# Mutating an antibody Fv against a Rokubacteria copper-binding protein

The target was a copper-binding protein, or possibly one domain of it, from an unclassified member of Candidatus Rokubacteria.

Target sequence: MVRPAAYEVRGEVVARAAPDLLLIRHQAVTALGMGAMEMMAVRGAPATLDAAHVSPGDRVRLAVRATGDEISLVWIERER

Starting Fv: VH: EVTLKESGPALVKPTQTLTLTCTFSGFSLDKTRVGVGWIRQPPGKALEWLANIYNPDIKKYNPSLKNRLTISKDTSKNQVVLTMTNMDPVDTATYYCARQLGNYFAVWGQGTMVTVSS VL: DIQMTQSPSSLSASVGDRVTITCLASEDIDNSLAWYQQKPGKAPKLLIYAADKLQSGVPSRFSGSGSGTDYTLTISSLQPEDFATYYCQQLVISPYTFGGGTKVEIK

This is the structural model for those sequences.
């Protein structure tokens, strides 16, 4: 089975809703067929999210995969 | 295959609380891309969004309904429940539940007509 | 709140006509717009998501375009089954408002 492609998203951290769950307000991601959203949930490993040191209001750049009904984190980094 | 079906009373008296249940299959509300919304349509009128419940447990409500709405989920039963207090004849409408995926409502229930009358 | 102004509110057209329906948002919605078709007595059916993406199973005569605040649904050659009411909806920020609808009727 071919792994889904990863897509880059730019946005702002809204909250960390759970150890493995990040909420992002994001700009349109045409490759995923997504317009801008006030809130998108992304599932990520807790260790990865811990290491990112993100807080509400931080601007971030992240890569995600969409597999069916799930959006999962590949990588994330804080922008300046 | 994704399906949704609304259930609840067809007739409600003014001032009563309406409880509607959306029973769905073919998806799970614990997924990050998925939500369920409620939309109503008075006879001959436009669609009006009421509320959403979105993963992980984000609830959004139409502020025009003055906190009359409560949405909840029971993931073990594949159900979403909407309650609407203090019903009035102007709330007579067909009520739909629909699966939200990202920026759209892709699959809708058939709708249930609720009449508010003495 | 984002207001969605849909025009025209109704139109009459013949089979084969090119039909254009517009939706104007009161502020930038950055392609977070869906178009629905509704026939009498039926639930709405999704046609277009993310402003210009055609939903699976929807005929290619339907297309969406636009950006920012201005969006358009086009039916390139109207068919008998296309006589319905059409709604746009923004899903960028709650309340997730619909346009007032456009009824497409037989001329």
């Amino acid at each position: 089975m071919v792994r889904p492609a990863a897509y880059e998203v730019r946005g702002e951290v809204v909250a960390r809703a759970a150890p493995d769950l990040l909420l992002i307000r994001h700009q349109a991601v045409t490759a995923l067929g997504m317009g801008a959203m006030e809130m998108m949930a992304v599932r990520g490993a807790p260790a990865t999210l811990d290491a990112a040191h993100v807080s509400p209001g931080d601007r971030v750049r992240l890569a995600v995969r969409a597999t069916g009904d799930e959006i999962s984190l590949v990588w994330i980094e804080r922008e300046r | 295959e994704v399906t949704l079906k609304e259930s609840g009373p067809a007739l409600v008296k003014p001032t009563q609380t309406l409880t509607l249940t959306c029973t769905f299959s073919g998806f799970s509300l614990d997924k990050t891309r998925v939500g369920v919304g409620w939309i109503r349509q008075p006879p001959g009128k436009a669609l009006e969004w009421l509320a959403n419940i979105y993963n992980p447990d984000i609830k959004k409500y139409n502020p025009s309904l003055k906190n009359r709405l409560t949405i909840s989920k029971d993931t073990s039963k594949n159900q979403v429940v909407l309650t609407m207090t203090n019903m009035d004849p102007v709330d007579t409408a067909t009520y739909y539940c629909a699966r939200q995926l990202g920026n759209y409502f892709a699959v809708w229930g058939q709708g249930t007509m609720v009449t508010v009358s003495s | 709140d984002i207001q969605m102004t849909q025009s025209p509110s109704s139109l009459s057209a013949s089979v084969g006509d090119r039909v254009t329906i517009t939706c104007l948002a009161s502020e930038d919605i950055d392609n977070s717009l869906a178009w629905y078709q509704q026939k009498p007595g039926k639930a709405p059916k999704l046609l277009i998501y993310a402003a210009d993406k055609l939903q699976s199973g929807v005929p290619s005569r339907f297309s969406g375009s636009g950006s920012g605040t201005d969006y358009t649904l086009t039916i390139s050659s109207l068919q008998p089954e296309d006589f319905a009411t059409y709604y746009c909806q923004q899903l960028v920020i709650s309340p997730y408002t619909f346009g007032g609808g456009t009824k497409v009727e037989i001329k």

The site combined a strand surface around Leu21, Leu23 and Ala41 with two loops, one including Gly33 to Met39, the other carrying Asp69.

Antibody residues are prefixed HC (heavy chain) or LC (light chain), and unprefixed residues belong to the target. Numbering is sequential along each chain. All structures and binding outcomes were computed, not measured.

## Round 1: LC Ile29Leu

The predicted verdict on LC Ile29Leu was neutral, so the starting design remained the incumbent. Both isomers only grazed Ala36.

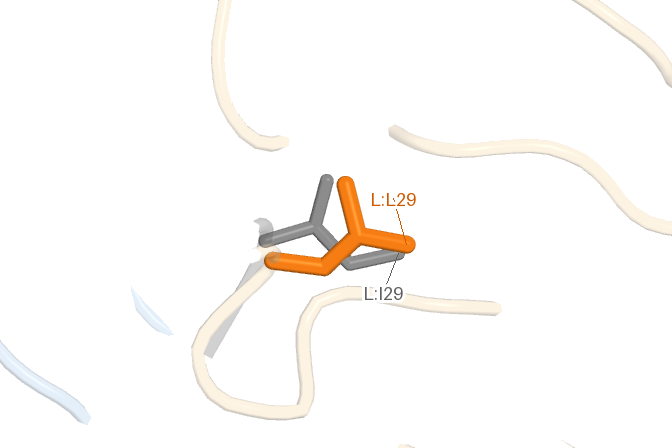
LC Ile29Leu, old side chain gray and new orange, with no target residue (otherwise blue) near enough to draw. Dashes in these pictures mark polar contacts in a single prediction; the discussion ignores those that don't recur across predictions.

## Round 2: HC Thr32Trp

Predicted affinity was compromised by HC Thr32Trp. This CDR-H1 threonine had packed against Ala41 and Arg43 while hydrogen-bonding to Glu70 and the Ile71 backbone. The variant could not be placed reliably, perhaps because an indole was too large there.

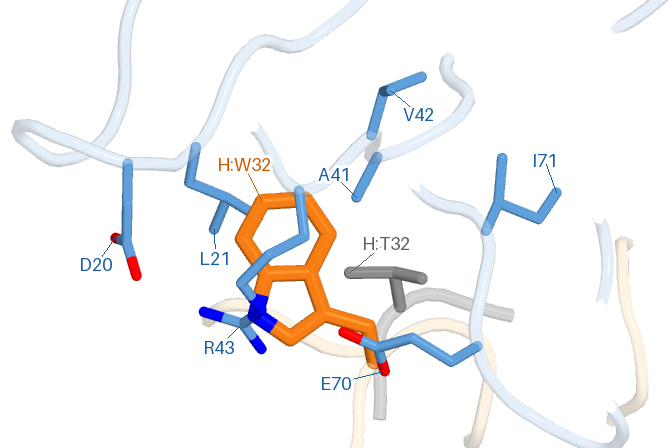
HC Thr32Trp overlaid on the incumbent's pose, near Ala41, Arg43 and Ile71.

## Round 3: HC Thr32Pro, HC Arg33Leu, LC Asn31Asp

These mutations likely made a looser binder, with no dependable pose. HC Arg33 had bonded to the Gly68 and Asp69 backbones, whereas LC Asn31 only brushed Gly35. Disturbing two adjacent CDR-H1 contacts seemed the more plausible cause.

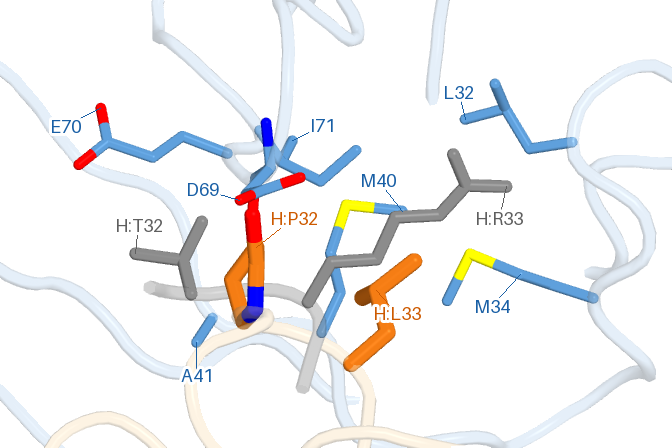
HC Arg33Leu and HC Thr32Pro beside Ala41, Asp69 and Ile71.

## Round 4: HC Phe27Asn, LC Ile29Trp, LC Tyr96His

This trio gave a worse predicted binder, its placement uncertain. HC Phe27 and LC Ile29 had been marginal contacts, but LC Tyr96 had packed against and hydrogen-bonded to Glu38, which a shorter histidine might not reach.

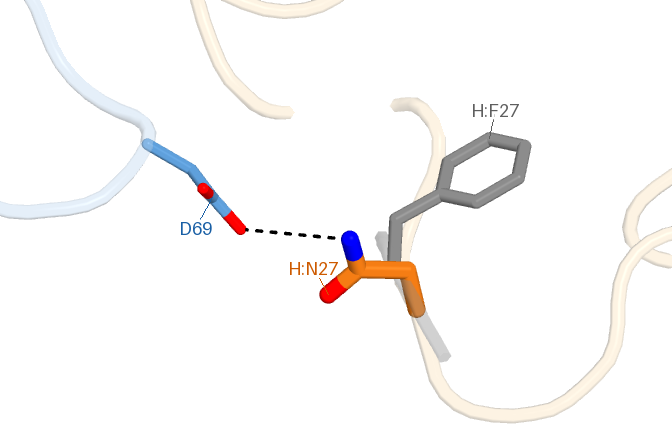
HC Phe27Asn beside Asp69.

## Round 5: HC Thr32Pro

Weaker binding was computed for HC Thr32Pro alone. No trustworthy pose emerged, but proline lacks both threonine's hydroxyl and its backbone NH, so it probably could not sustain the bonds to Glu70 and Ile71.

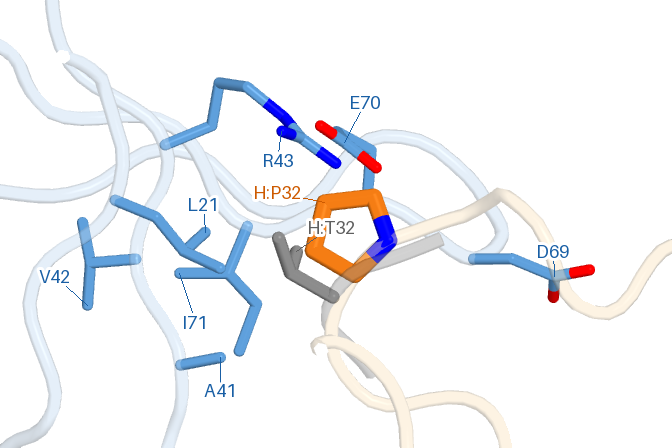
HC Thr32Pro overlaid on the incumbent's pose, near Glu70 and Ile71.

## Round 6: HC Thr32Gln, HC Val34Arg, LC Asp30Trp

This variant was expected to bind less well, and its geometry stayed unresolved. HC Val34 had rested against Asp69, and LC Asp30 had bonded to the Ala28 and Ala36 backbones. All three replacements were larger, suggesting crowding.

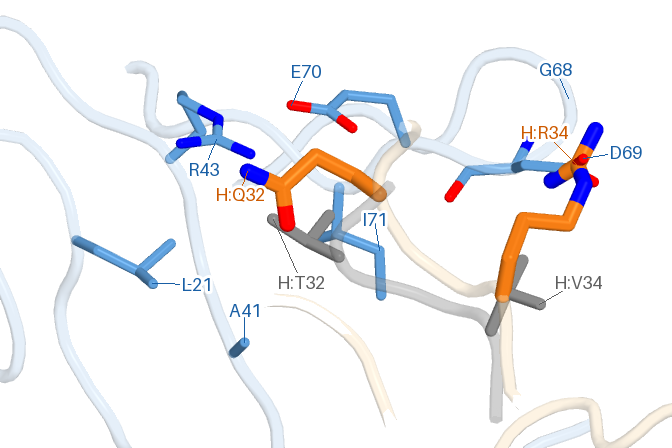
HC Thr32Gln and HC Val34Arg overlaid on the incumbent's pose, near Ala41 and Asp69.

## Round 7: HC Pro56Trp, HC Asn103Leu, LC Asp30Ile

The modelled verdict was a loss, without a reliable pose. HC Pro56 had lain against Leu21, while HC Asn103 and LC Asp30 had hydrogen-bonded to the Gly35 and Ala28 backbones, respectively. Added bulk or lost polar groups could have been responsible.

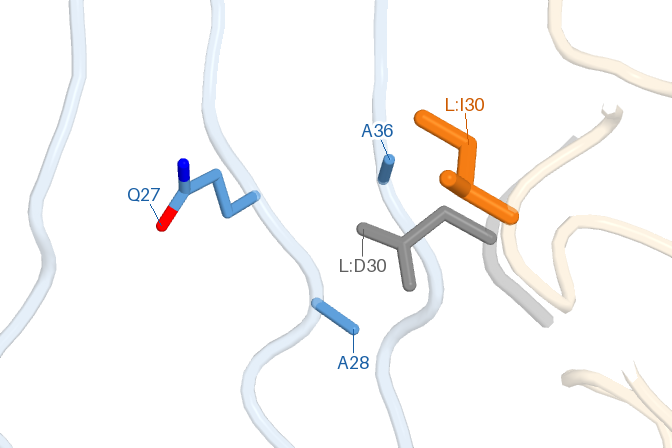
LC Asp30Ile overlaid on the incumbent's pose, near Gln27, Ala28 and Ala36.

## Round 8: HC Thr32Phe, HC Arg99Lys, LC Ser94Met

Predicted affinity fell, and no convincing complex formed. Besides putting a ring at HC 32, the mutations altered the partners of two acids: HC Arg99 had salt-bridged Asp69, and the LC Ser94 backbone had bonded to Glu38. Their effects could not be separated.

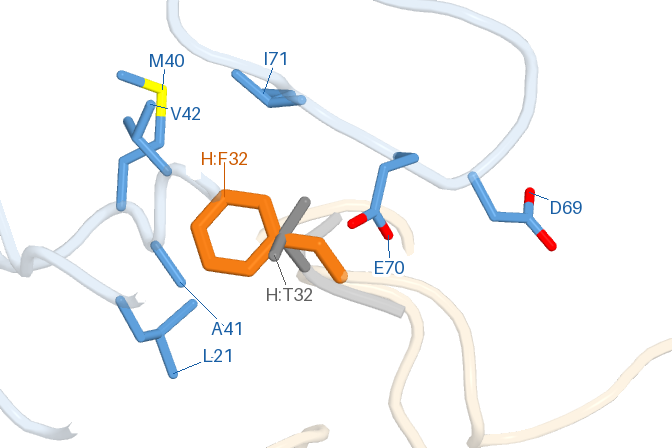
HC Thr32Phe overlaid on the incumbent's pose, near Ala41, Glu70 and Ile71.

## Round 9: HC Asn103Ile

HC Asn103Ile likely made a tighter binder, and became the incumbent. This CDR-H3 residue traded its Gly35 hydrogen bond for a main-chain bond to Gly33, and packed against Gly33, Met34 and Ala36 as well as Met37. A hydrophobic side chain plausibly suited these methionines.

The pose also shifted. HC Tyr54 reached Met37 and HC Ile58 reached Met40, while LC Asp30 exchanged its Ala28 and Ala36 bonds for one to Thr30.

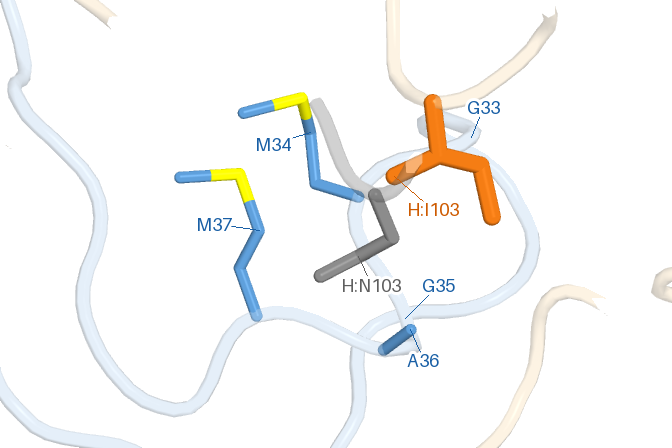
HC Asn103Ile beside Gly33 through Met37.

## Round 10: HC Asn55Ile, HC Ile103Val, LC Val92Phe

Together these gave a far better predicted binder, the new incumbent. HC Ile55 packed against Leu21, which asparagine had only skimmed. LC Phe92 turned a by then marginal contact into packing against Thr30 and Ala36, with a main-chain bond to the latter. HC Val103 kept the Gly33 bond and Met34 contact, and HC Leu101 reached Asp69. Better nonpolar burial was a reasonable explanation, though no mutation was isolated.

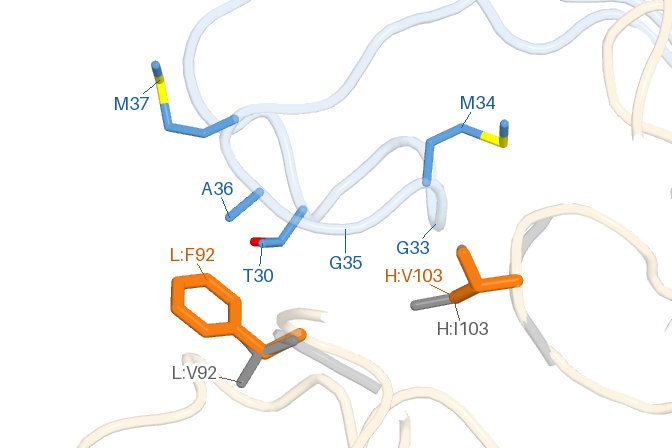
HC Ile103Val and LC Val92Phe beside Thr30, Met34 and Ala36.

## Round 11: HC Arg33Leu, LC Phe92Val, LC Ile93Lys

Computed binding weakened. HC Leu33 lost the Gly68 bond and LC Val92 lost the hold on Thr30 and Ala36, while LC 93 made no steady contact either way. The HC Arg99 salt bridge and the HC Val103 contacts disappeared too.

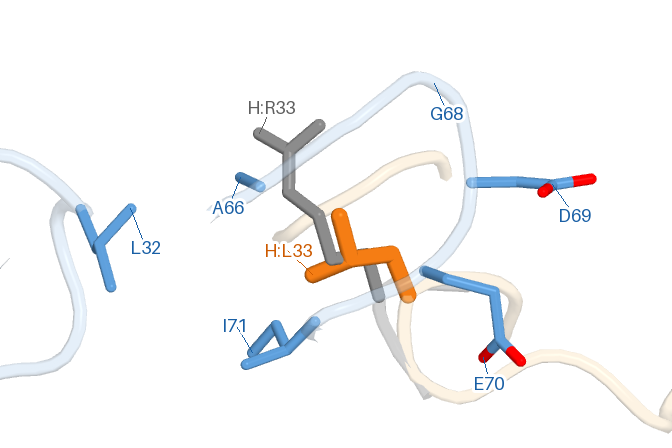
HC Arg33Leu beside Gly68, Asp69 and Ile71.

## Round 12: HC Arg33Gly, HC Gly102Tyr, LC Asp30Thr

This variant was predicted to be far less able to bind, and could not be positioned with confidence. Glycine removed a side chain that had packed against Ala66 and Asp69 through Ile71. Tyrosine may have crowded Gly33 and Met34, and LC Thr30 may have lost aspartate's bond to the target's Thr30.

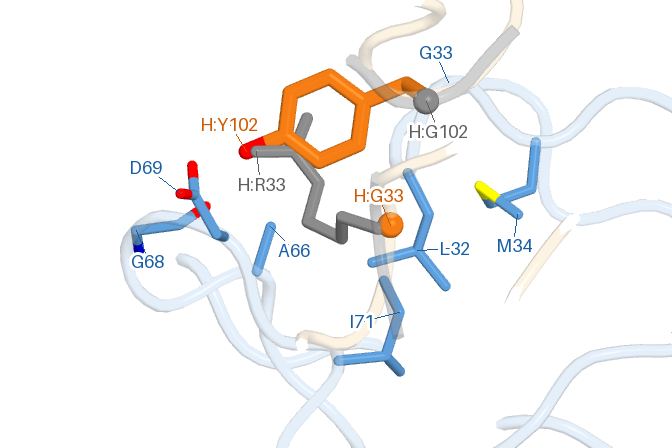
HC Arg33Gly and HC Gly102Tyr overlaid on the incumbent's pose, near Met34 and Asp69.

## Round 13: HC Arg33Leu, HC Lys60Asn, LC Leu91Gln

The predicted verdict was a large loss, with no settled pose. Leucine could not replace arginine's side-chain bonding, but HC Lys60 and LC Leu91 had merely brushed Glu38 and Gly35. The contacts did not explain so large a drop.

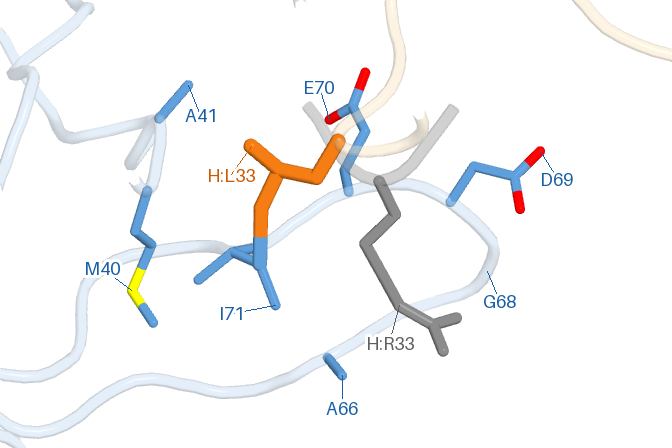
HC Arg33Leu beside Ala66, Gly68 and Asp69.

## Round 14: HC Thr32Ser, HC Leu101Ile, LC Phe92Val

Modelled affinity was compromised. Serine preserved threonine's contacts, whereas HC Ile101 drew back from Asp69 and LC Val92 kept only the main-chain bond to Ala36. Lost packing therefore seemed the likelier cause.

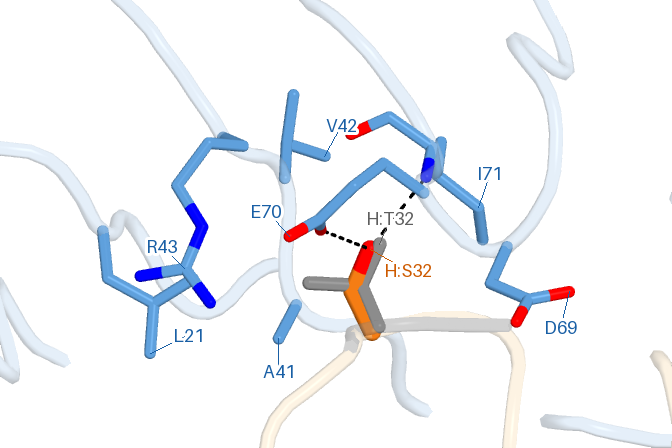
HC Thr32Ser beside Ala41, Glu70 and Ile71.

## Round 15: HC Lys31Thr, HC Thr32Ser, HC Arg33Leu

These likely made a far looser binder, of uncertain placement. HC Lys31 had packed against Asp69 and Glu70, and shortening three consecutive side chains may have left CDR-H1 too little purchase on that segment.

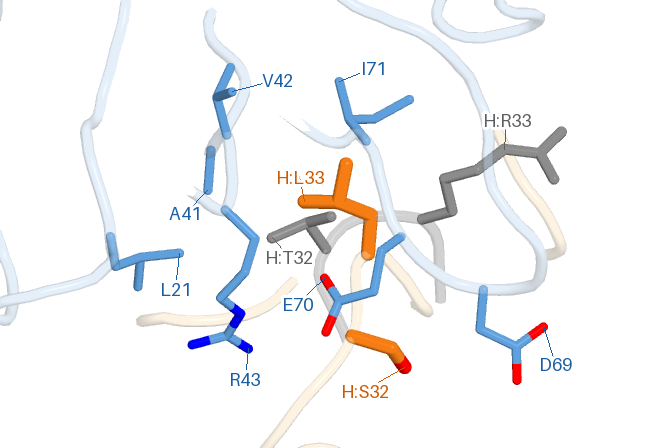
HC Arg33Leu and HC Thr32Ser overlaid on the incumbent's pose, near Asp69 through Ile71.

## Round 16: HC Arg33Leu, HC Pro56Ala, HC Val103Asn

This combination gave a better predicted binder and became the incumbent. In a shifted pose, HC Leu33 kept the main-chain bond to Asp69 and packed against Met34, Asp69 and Ile71. The restored HC Asn103 bonded to the Gly35 and Ala36 backbones. HC Ala56 largely surrendered proline's packing, but HC Tyr54 and HC Lys60 gained contact with Met39.

HC Arg33Leu had previously appeared only in losing combinations, and replacing HC Asn103 had once helped, so their value apparently depended on the surrounding residues.

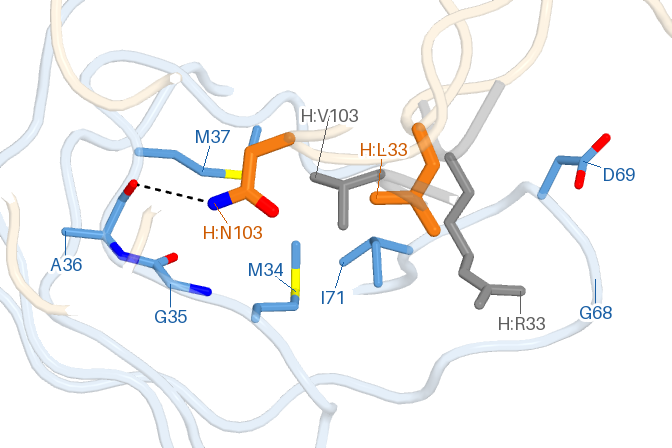
HC Arg33Leu and HC Val103Asn beside Met34, Gly35, Ala36 and Asp69.

## Round 17: HC Tyr54Ala, HC Ile55Leu, HC Gly102Leu

Far weaker binding was computed. HC Ala54 lost Met39, HC Leu55 still met Leu21, and HC Leu102 only grazed Leu32 and Met34. As the pose moved, HC Lys60 also left Met39 and HC Asn103 lost its Gly35 bond. Uncovering Met39 probably contributed.

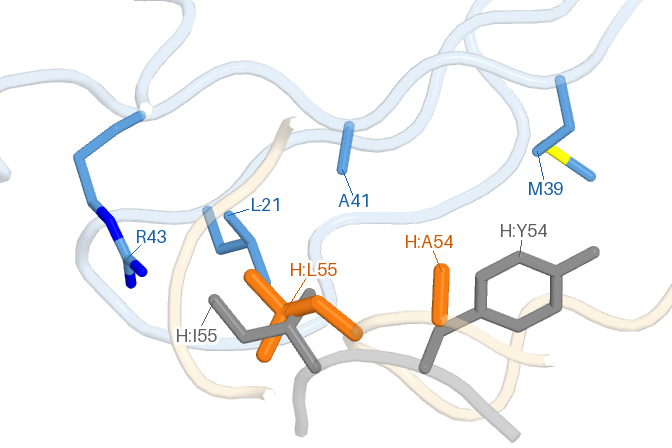
HC Ile55Leu and HC Tyr54Ala beside Leu21 and Met39.

## Round 18: HC Asp30Ser, HC Thr32Trp, HC Arg99Tyr

This variant was expected to bind far less well, and yielded no credible pose. HC Thr32Trp had already been unfavorable alone, and tyrosine could not form the Asp69 salt bridge. HC Asp30 had bonded to Arg43 through its backbone, so serine perhaps mattered less.

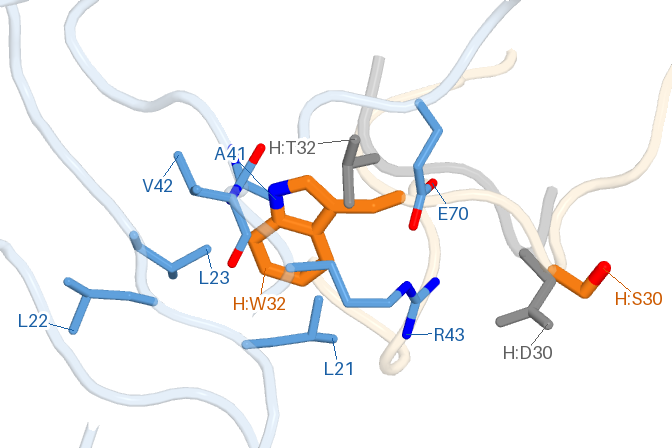
HC Thr32Trp and HC Asp30Ser overlaid on the incumbent's pose, near Ala41, Arg43 and Glu70.

## The final design and what the target favored

The round 16 design was the best overall, predicted to bind far better than the start, with a confidently modelled interface. It carried HC Arg33Leu, HC Asn55Ile, HC Pro56Ala and LC Val92Phe.

Final Fv: VH: EVTLKESGPALVKPTQTLTLTCTFSGFSLDKTLVGVGWIRQPPGKALEWLANIYIADIKKYNPSLKNRLTISKDTSKNQVVLTMTNMDPVDTATYYCARQLGNYFAVWGQGTMVTVSS VL: DIQMTQSPSSLSASVGDRVTITCLASEDIDNSLAWYQQKPGKAPKLLIYAADKLQSGVPSRFSGSGSGTDYTLTISSLQPEDFATYYCQQLFISPYTFGGGTKVEIK

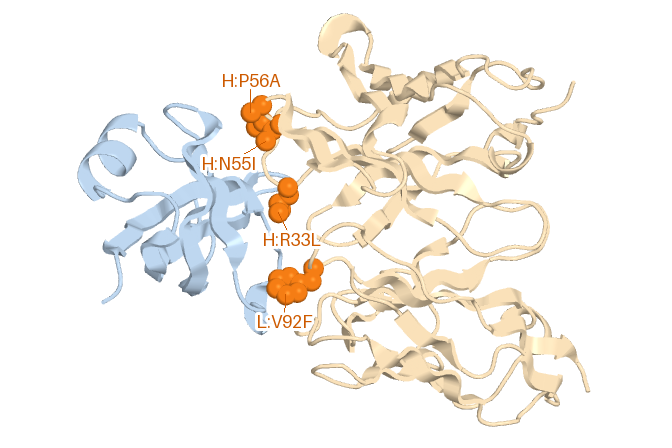
The final complex, target pale blue and binder pale orange, with side chains differing from the start as orange spheres.

The predictions favored a small hydroxyl side chain at HC 32 against Glu70 and Ile71, arginine at HC 99 opposite Asp69, and HC Lys60, LC Ser94 and LC Tyr96 around Glu38. Short polar residues at LC 30, LC 32 and HC 103 engaged the backbone around Ala36, although isoleucine and valine also served at HC 103 in another pose.

Around these anchors, the favored designs supplied hydrophobic packing: HC Ile55 on Leu21, HC Ile58 on Leu23, HC Tyr54 on Met39 and LC Phe92 along Ala36 to Glu38. Leucine at HC 33 was favored in only one combination. The clearest things to avoid were tryptophan and proline at HC 32. Combined mutations also argued, less directly, against replacing HC Arg99, enlarging HC Gly102, or trimming the rings at HC 54 and LC 92.